Engineer: The target is an ANTAR domain-containing protein from Actinomycetes.

Target sequence: MNDDDQEFVEHWCMQVGTRAVSGSPLLGLAGLCLGHTARRFGHLSDEALALAQSLAARAEVDPSDVDGRALDGLDDVRSFLHLW

Starting nanobody, numbered sequentially: QVQLQESGGGLVQAGGSLRLSCAASGSLSSNYVMTWYRQAPGKQREWVATMYSFAGGSYASSVEGRFTLSRDNAKNTVYLQMNSLKPEDTAVYYCNLYTSSRQYWGQGTQVTVSS

Analyst: Every structure here, and every gain, loss or tie, is computed rather than measured.

Engineer: What does p.Asn31Ser do in the binder's CDR1?

Analyst: Predicted affinity increases, and this candidate becomes the template, the design we build on. Asn31 rests against the target's Asp46 and Glu47. Serine keeps both contacts and adds a hydrogen bond to Glu47, so its short hydroxyl seems to suit this acidic patch. The binder's Ser100 also gains a backbone hydrogen bond to target Gln53.

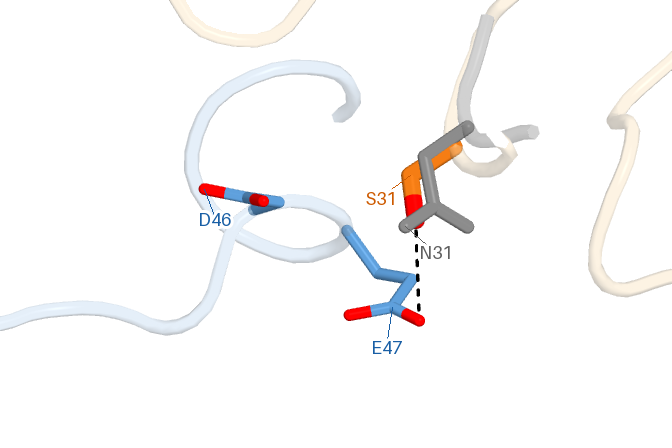
The p.Asn31Ser site, with the old side chain gray, the new one orange, and target Asp46 and Glu47 blue. Here and below, any dashes link polar atoms that lie close in one sampled model; some don't hold up in repeat predictions, and the text doesn't count them.

Engineer: And p.Ser31Met at the same position?

Analyst: The modelled interaction gets much weaker, and no reliable binding arrangement emerges. Methionine cannot replace the hydroxyl's bond to target Glu47, and a long, greasy side chain probably fits poorly beside two carboxylates. Ser31 stays.

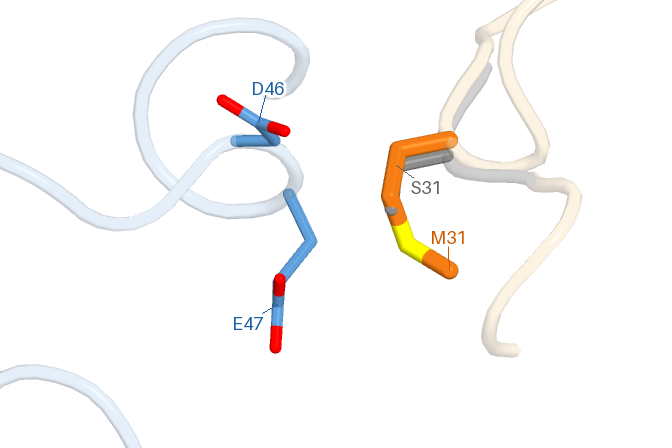
Mutation p.Ser31Met beside target Asp46 and Glu47.

Engineer: What about p.Tyr52Pro/p.Phe54Met in CDR2?

Analyst: It falls far behind in the prediction, with no dependable placement on the target. In the template, Tyr52 lies against target Thr18 and Leu51, and Phe54 against Met14 and Glu47. Both rings disappear, and proline may distort the loop, but their effects can't be separated.

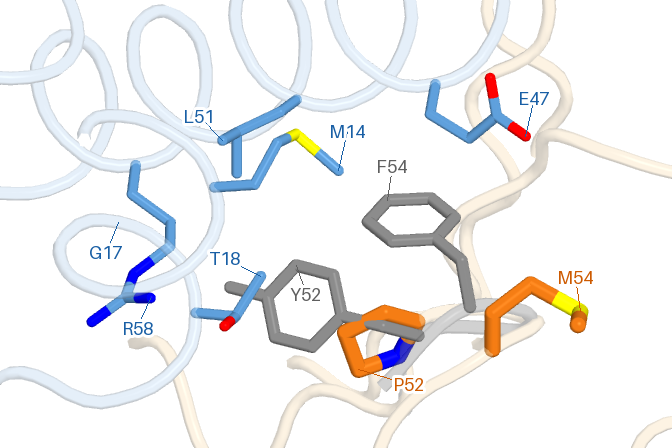
Mutations p.Tyr52Pro/p.Phe54Met overlaid on the template's pose, near target Met14, Thr18, Glu47 and Leu51.

Engineer: In CDR3, how does p.Tyr98Arg/p.Ser101Ala fare?

Analyst: It is a much poorer predicted binder, and its position on the target is uncertain. Tyr98 covers the target's helical Gln53, Ser54 and Ala57, while Ser101 only grazes Gln53. Arginine may be bringing a charge onto a surface that cannot compensate for it.

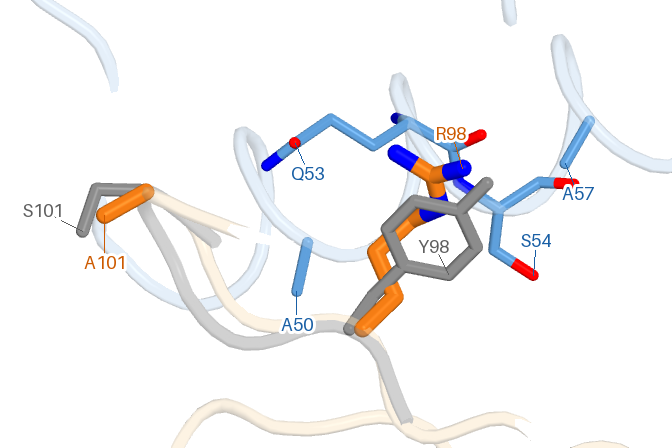
Mutations p.Tyr98Arg/p.Ser101Ala overlaid on the template's pose, with target Ala50, Gln53, Ser54 and Ala57.

Engineer: And p.Tyr98Val/p.Ser101Ala?

Analyst: The modelled interface improves greatly, making this the template. Val98 contacts target Ala50, Gln53 and Ser54, giving up Ala57, and the binder's framework Trp105 now meets target Val61. Ala101 still just brushes Gln53. A compact hydrophobic residue plausibly lets the helix sit more snugly. Since both candidates contain Ala101, residue 98 explains the difference between them, though alanine may share in this gain.

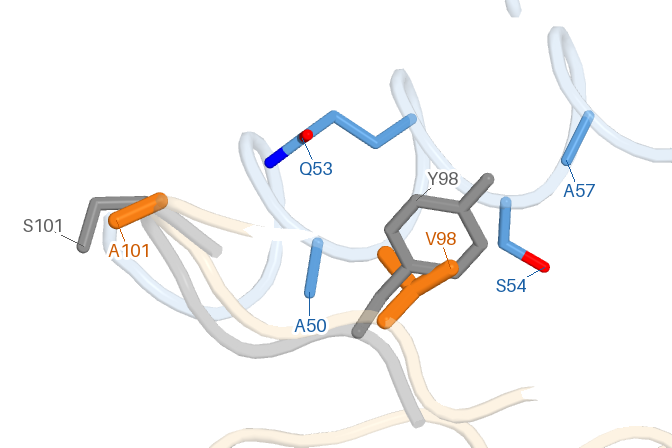
Mutations p.Tyr98Val/p.Ser101Ala facing target Ala50, Gln53, Ser54 and Ala57.

Engineer: What happens with p.Val33Asp/p.Ser58Asn, spanning CDR1 and CDR2?

Analyst: Predicted affinity decreases sharply. Asp33 trades valine's packing on target Ala50 and Ser54 for a hydrogen bond to Ser54. Asn58 bonds to the backbone of target Thr18 and Ala20, and the binder's CDR2 rings gain contacts, but its Ser31 loses its packing against the acidic patch. The new bonds may not repay the cost of burying a carboxylate.

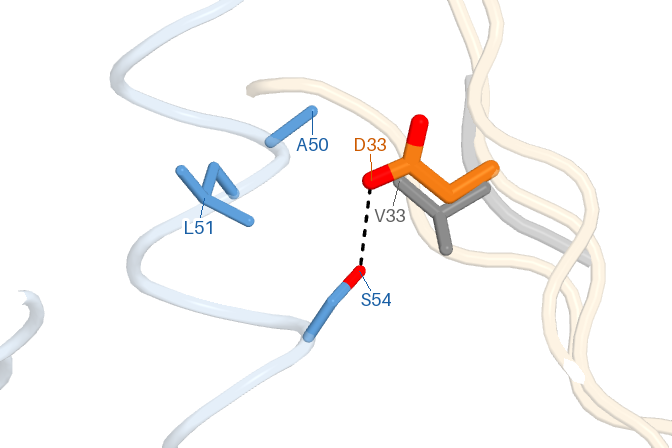
The p.Val33Asp site with target Ala50, Leu51 and Ser54.

Engineer: What does p.Ser58Asn do alone?

Analyst: The prediction is essentially level, so the template stands. Serine hardly reaches target Thr18 and Arg58, whereas asparagine hydrogen-bonds to the backbone of target Ala20, to no evident benefit. That points to Asp33 as the main liability in the preceding pair.

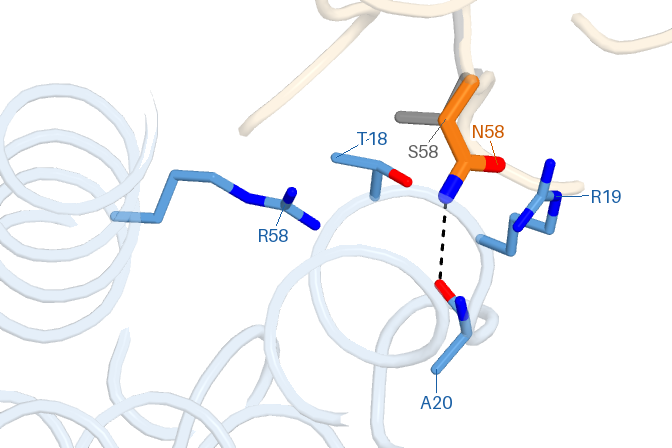
Mutation p.Ser58Asn near target Thr18, Arg19, Ala20 and Arg58.

Engineer: How about p.Ser100Arg in CDR3?

Analyst: The modelled interface deteriorates badly, leaving no trustworthy docked structure. Ser100 sits against target Asp46 and Leu49, with its backbone bonded to Gln53. Despite the nearby acid, arginine may simply be too bulky here.

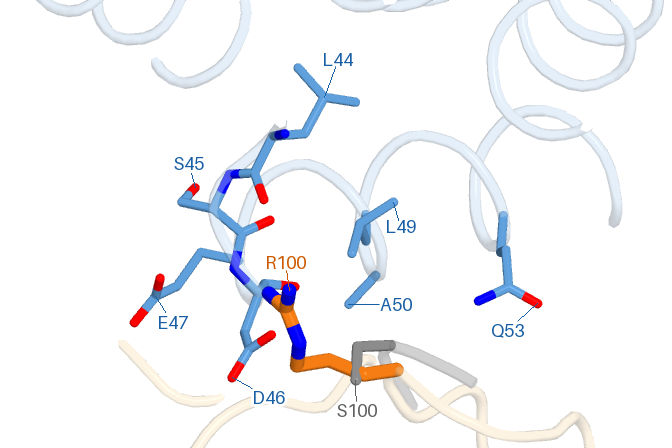
Mutation p.Ser100Arg overlaid on the template's pose, near target Asp46, Glu47, Leu49 and Gln53.

Engineer: And p.Val33Ile/p.Ser100Asn?

Analyst: This comes out ahead in the prediction and becomes the template. Ile33 keeps target Ala50 and Ser54 and also reaches Leu51, while Asn100 makes no lasting contact. The binder's Ala101 now supplies the backbone bond to target Gln53, replacing those from residues 99 and 100. Its Tyr52 lets go of Leu51, and its Val98 of Ser54. Fuller hydrophobic packing by isoleucine is a plausible cause, but neither mutation appears alone.

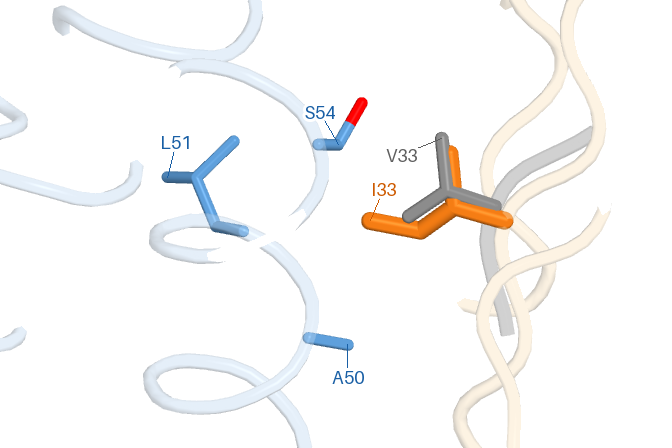
The p.Val33Ile site against target Ala50, Leu51 and Ser54.

Engineer: What comes of p.Ile33Met/p.Tyr52Asn?

Analyst: The modelled interaction weakens considerably. Met33 touches the same three target residues as isoleucine, but Asn52 scarcely reaches target Thr18, where tyrosine rests. Losing the ring could be responsible, as could methionine's greater flexibility.

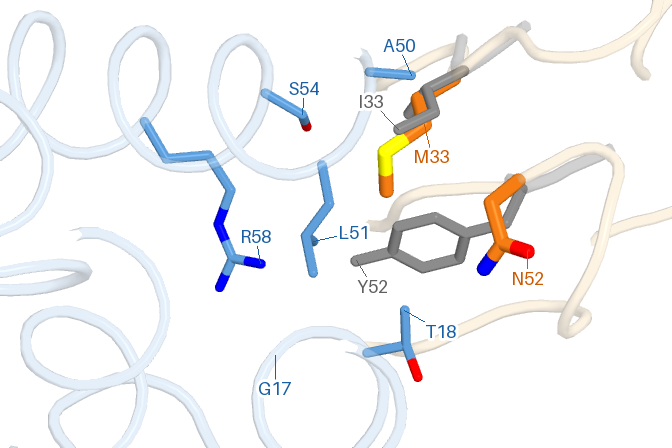
Mutations p.Ile33Met/p.Tyr52Asn with target Thr18, Ala50, Leu51 and Ser54.

Engineer: What about p.Phe54Asn in CDR2?

Analyst: Predicted affinity decreases. Asparagine stays against target Glu47 and adds a hydrogen bond to it, but loses phenylalanine's contact with Met14. The binder's Ala101 also picks up target Leu83. The ring's nonpolar contact with methionine appears to be worth more than these additions, so Phe54 stays.

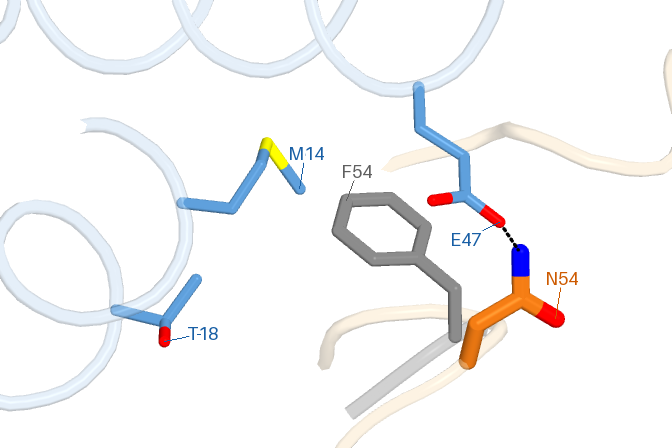
Mutation p.Phe54Asn near target Met14, Thr18 and Glu47.

Engineer: And p.Phe54Leu/p.Ala55Leu?

Analyst: That candidate comes out far behind in the prediction. Leu55 packs against target Thr18, which alanine only skims in this template, but Leu54 holds Glu47 alone, again losing Met14. Hydrophobicity without the ring's reach may be insufficient, although Leu55 could contribute to the drop.

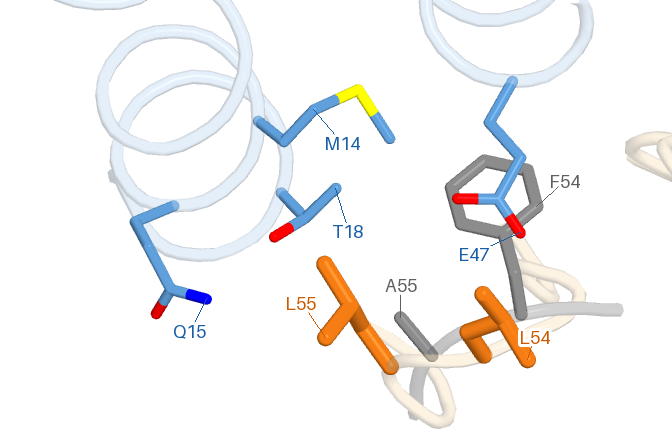
Mutations p.Phe54Leu/p.Ala55Leu with target Met14, Gln15, Thr18 and Glu47.

Engineer: How does p.Ser58Leu/p.Ala101Val fare?

Analyst: It is a far poorer predicted binder. Leu58, like serine, makes only glancing contacts. Val101 loses alanine's backbone bond to target Gln53 and its packing on Trp84. The binder also shifts, and its framework Gln44 loses a hydrogen bond to the backbone of target Val61. Crowding by the branched valine is one possibility, but it isn't isolated from Leu58.

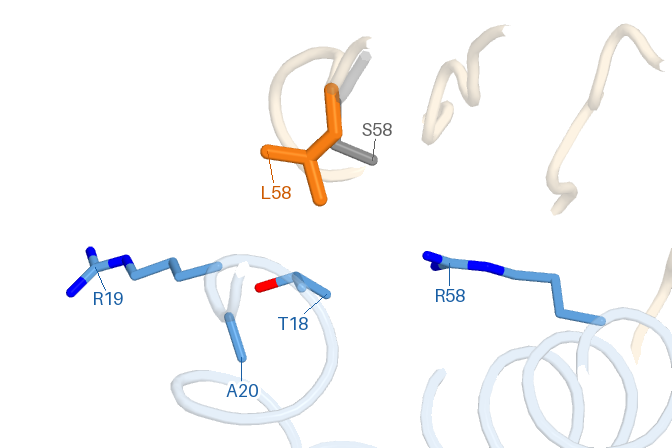
The p.Ser58Leu site near target Thr18, Arg19, Ala20 and Arg58.

Engineer: What does p.Val98Asn/p.Gln103Tyr do in CDR3?

Analyst: The modelled interface deteriorates markedly. Asn98 swaps valine's packing on target Ala50 for a hydrogen bond to its backbone. Tyr103 lies against target Gln53 and Ala57, which glutamine hardly touches, and bonds to the Gln53 backbone. Meanwhile, the binder's Ser31 loses its bond to target Glu47. A polar residue at 98 may be costly, or the new ring may unsettle the fit.

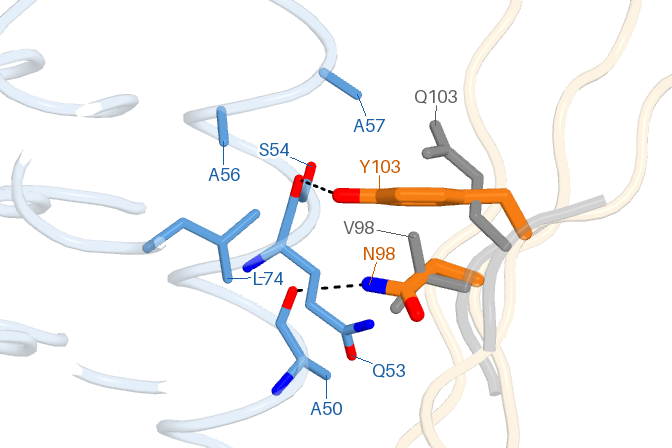
Mutations p.Val98Asn/p.Gln103Tyr beside target Ala50, Gln53, Ser54 and Ala57.

Engineer: And p.Tyr32Phe/p.Thr99Gln, in CDR1 and CDR3?

Analyst: The modelled interaction gets stronger, and the template takes both mutations. Neither position holds a consistent contact with the target before or after, so contacts don't explain the gain. An effect on loop shape is only a guess.

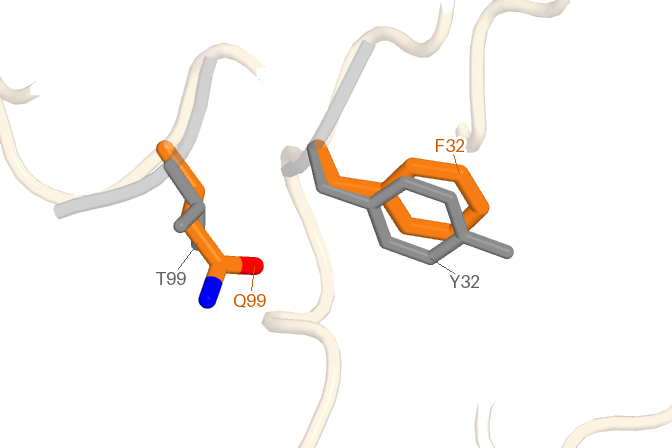
Mutations p.Tyr32Phe/p.Thr99Gln, with no target residue close enough to draw.

Engineer: What about p.Ile33Gln/p.Thr50Ser?

Analyst: Predicted affinity decreases steeply. Gln33 keeps target Ala50 and Leu51 and hydrogen-bonds to Ser54. In CDR2, Thr50 brushes target Ser54 and Arg58, and serine brushes only Arg58. The binder's Phe54 gains target Thr18. As with aspartate, a polar group at 33 seems a poor exchange for hydrophobic packing, though Ser50 may share the blame.

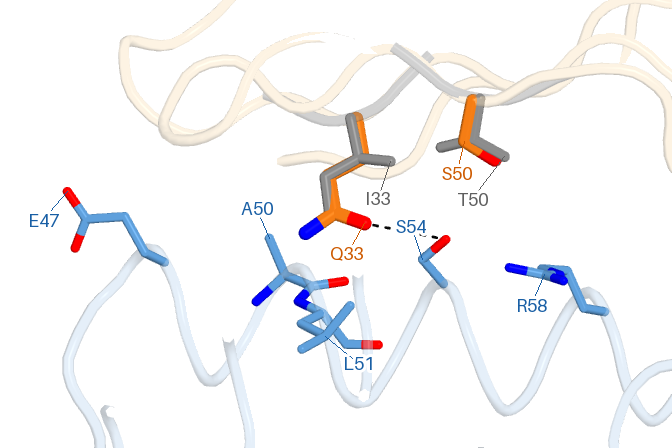
Mutations p.Ile33Gln/p.Thr50Ser with target Ala50, Leu51, Ser54 and Arg58.

Engineer: Which design is best overall?

Analyst: The template carrying p.Asn31Ser/p.Tyr32Phe/p.Val33Ile/p.Tyr98Val/p.Thr99Gln/p.Ser100Asn/p.Ser101Ala. It is a far better predicted binder than the starting nanobody, with a confidently modelled interface.

Its sequence: QVQLQESGGGLVQAGGSLRLSCAASGSLSSSFIMTWYRQAPGKQREWVATMYSFAGGSYASSVEGRFTLSRDNAKNTVYLQMNSLKPEDTAVYYCNLVQNARQYWGQGTQVTVSS

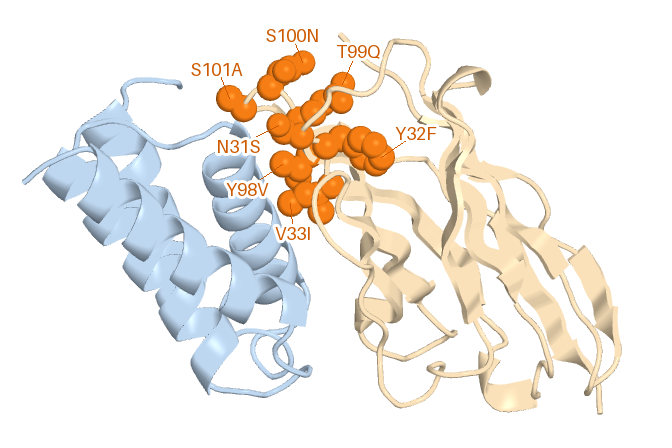
The whole final complex, with the target pale blue, the binder pale orange and the changed side chains as orange spheres.

Engineer: What does this target want from a binder?

Analyst: The predictions favor branched hydrophobic residues, Ile33 and Val98, against the target helix bearing Ala50, Leu51, Gln53 and Ser54. They favor a small hydrogen-bond donor, Ser31, beside target Asp46 and Glu47, and aromatic rings in CDR2: Phe54 on target Met14 and, less certainly, Tyr52 on Thr18. A small Ala101 fits by target Leu83 and Trp84, with its backbone bonded to Gln53.

The binder's framework carries the rest, though no candidate varies it. Tyr37, Arg45 and Trp105 gather around target Val61, Gln44 bonds to target Val61 and Asp62, and Trp47 covers target Ser22, Arg58 and Asp65.

The predictions disfavor methionine at binder position 31, arginine at 98 or 100, and loss of the ring at 54. Polar residues at 33 or 98 also look risky, though they appear only in paired mutations. On this surface, an extra hydrogen bond is not expected to make up for lost nonpolar packing.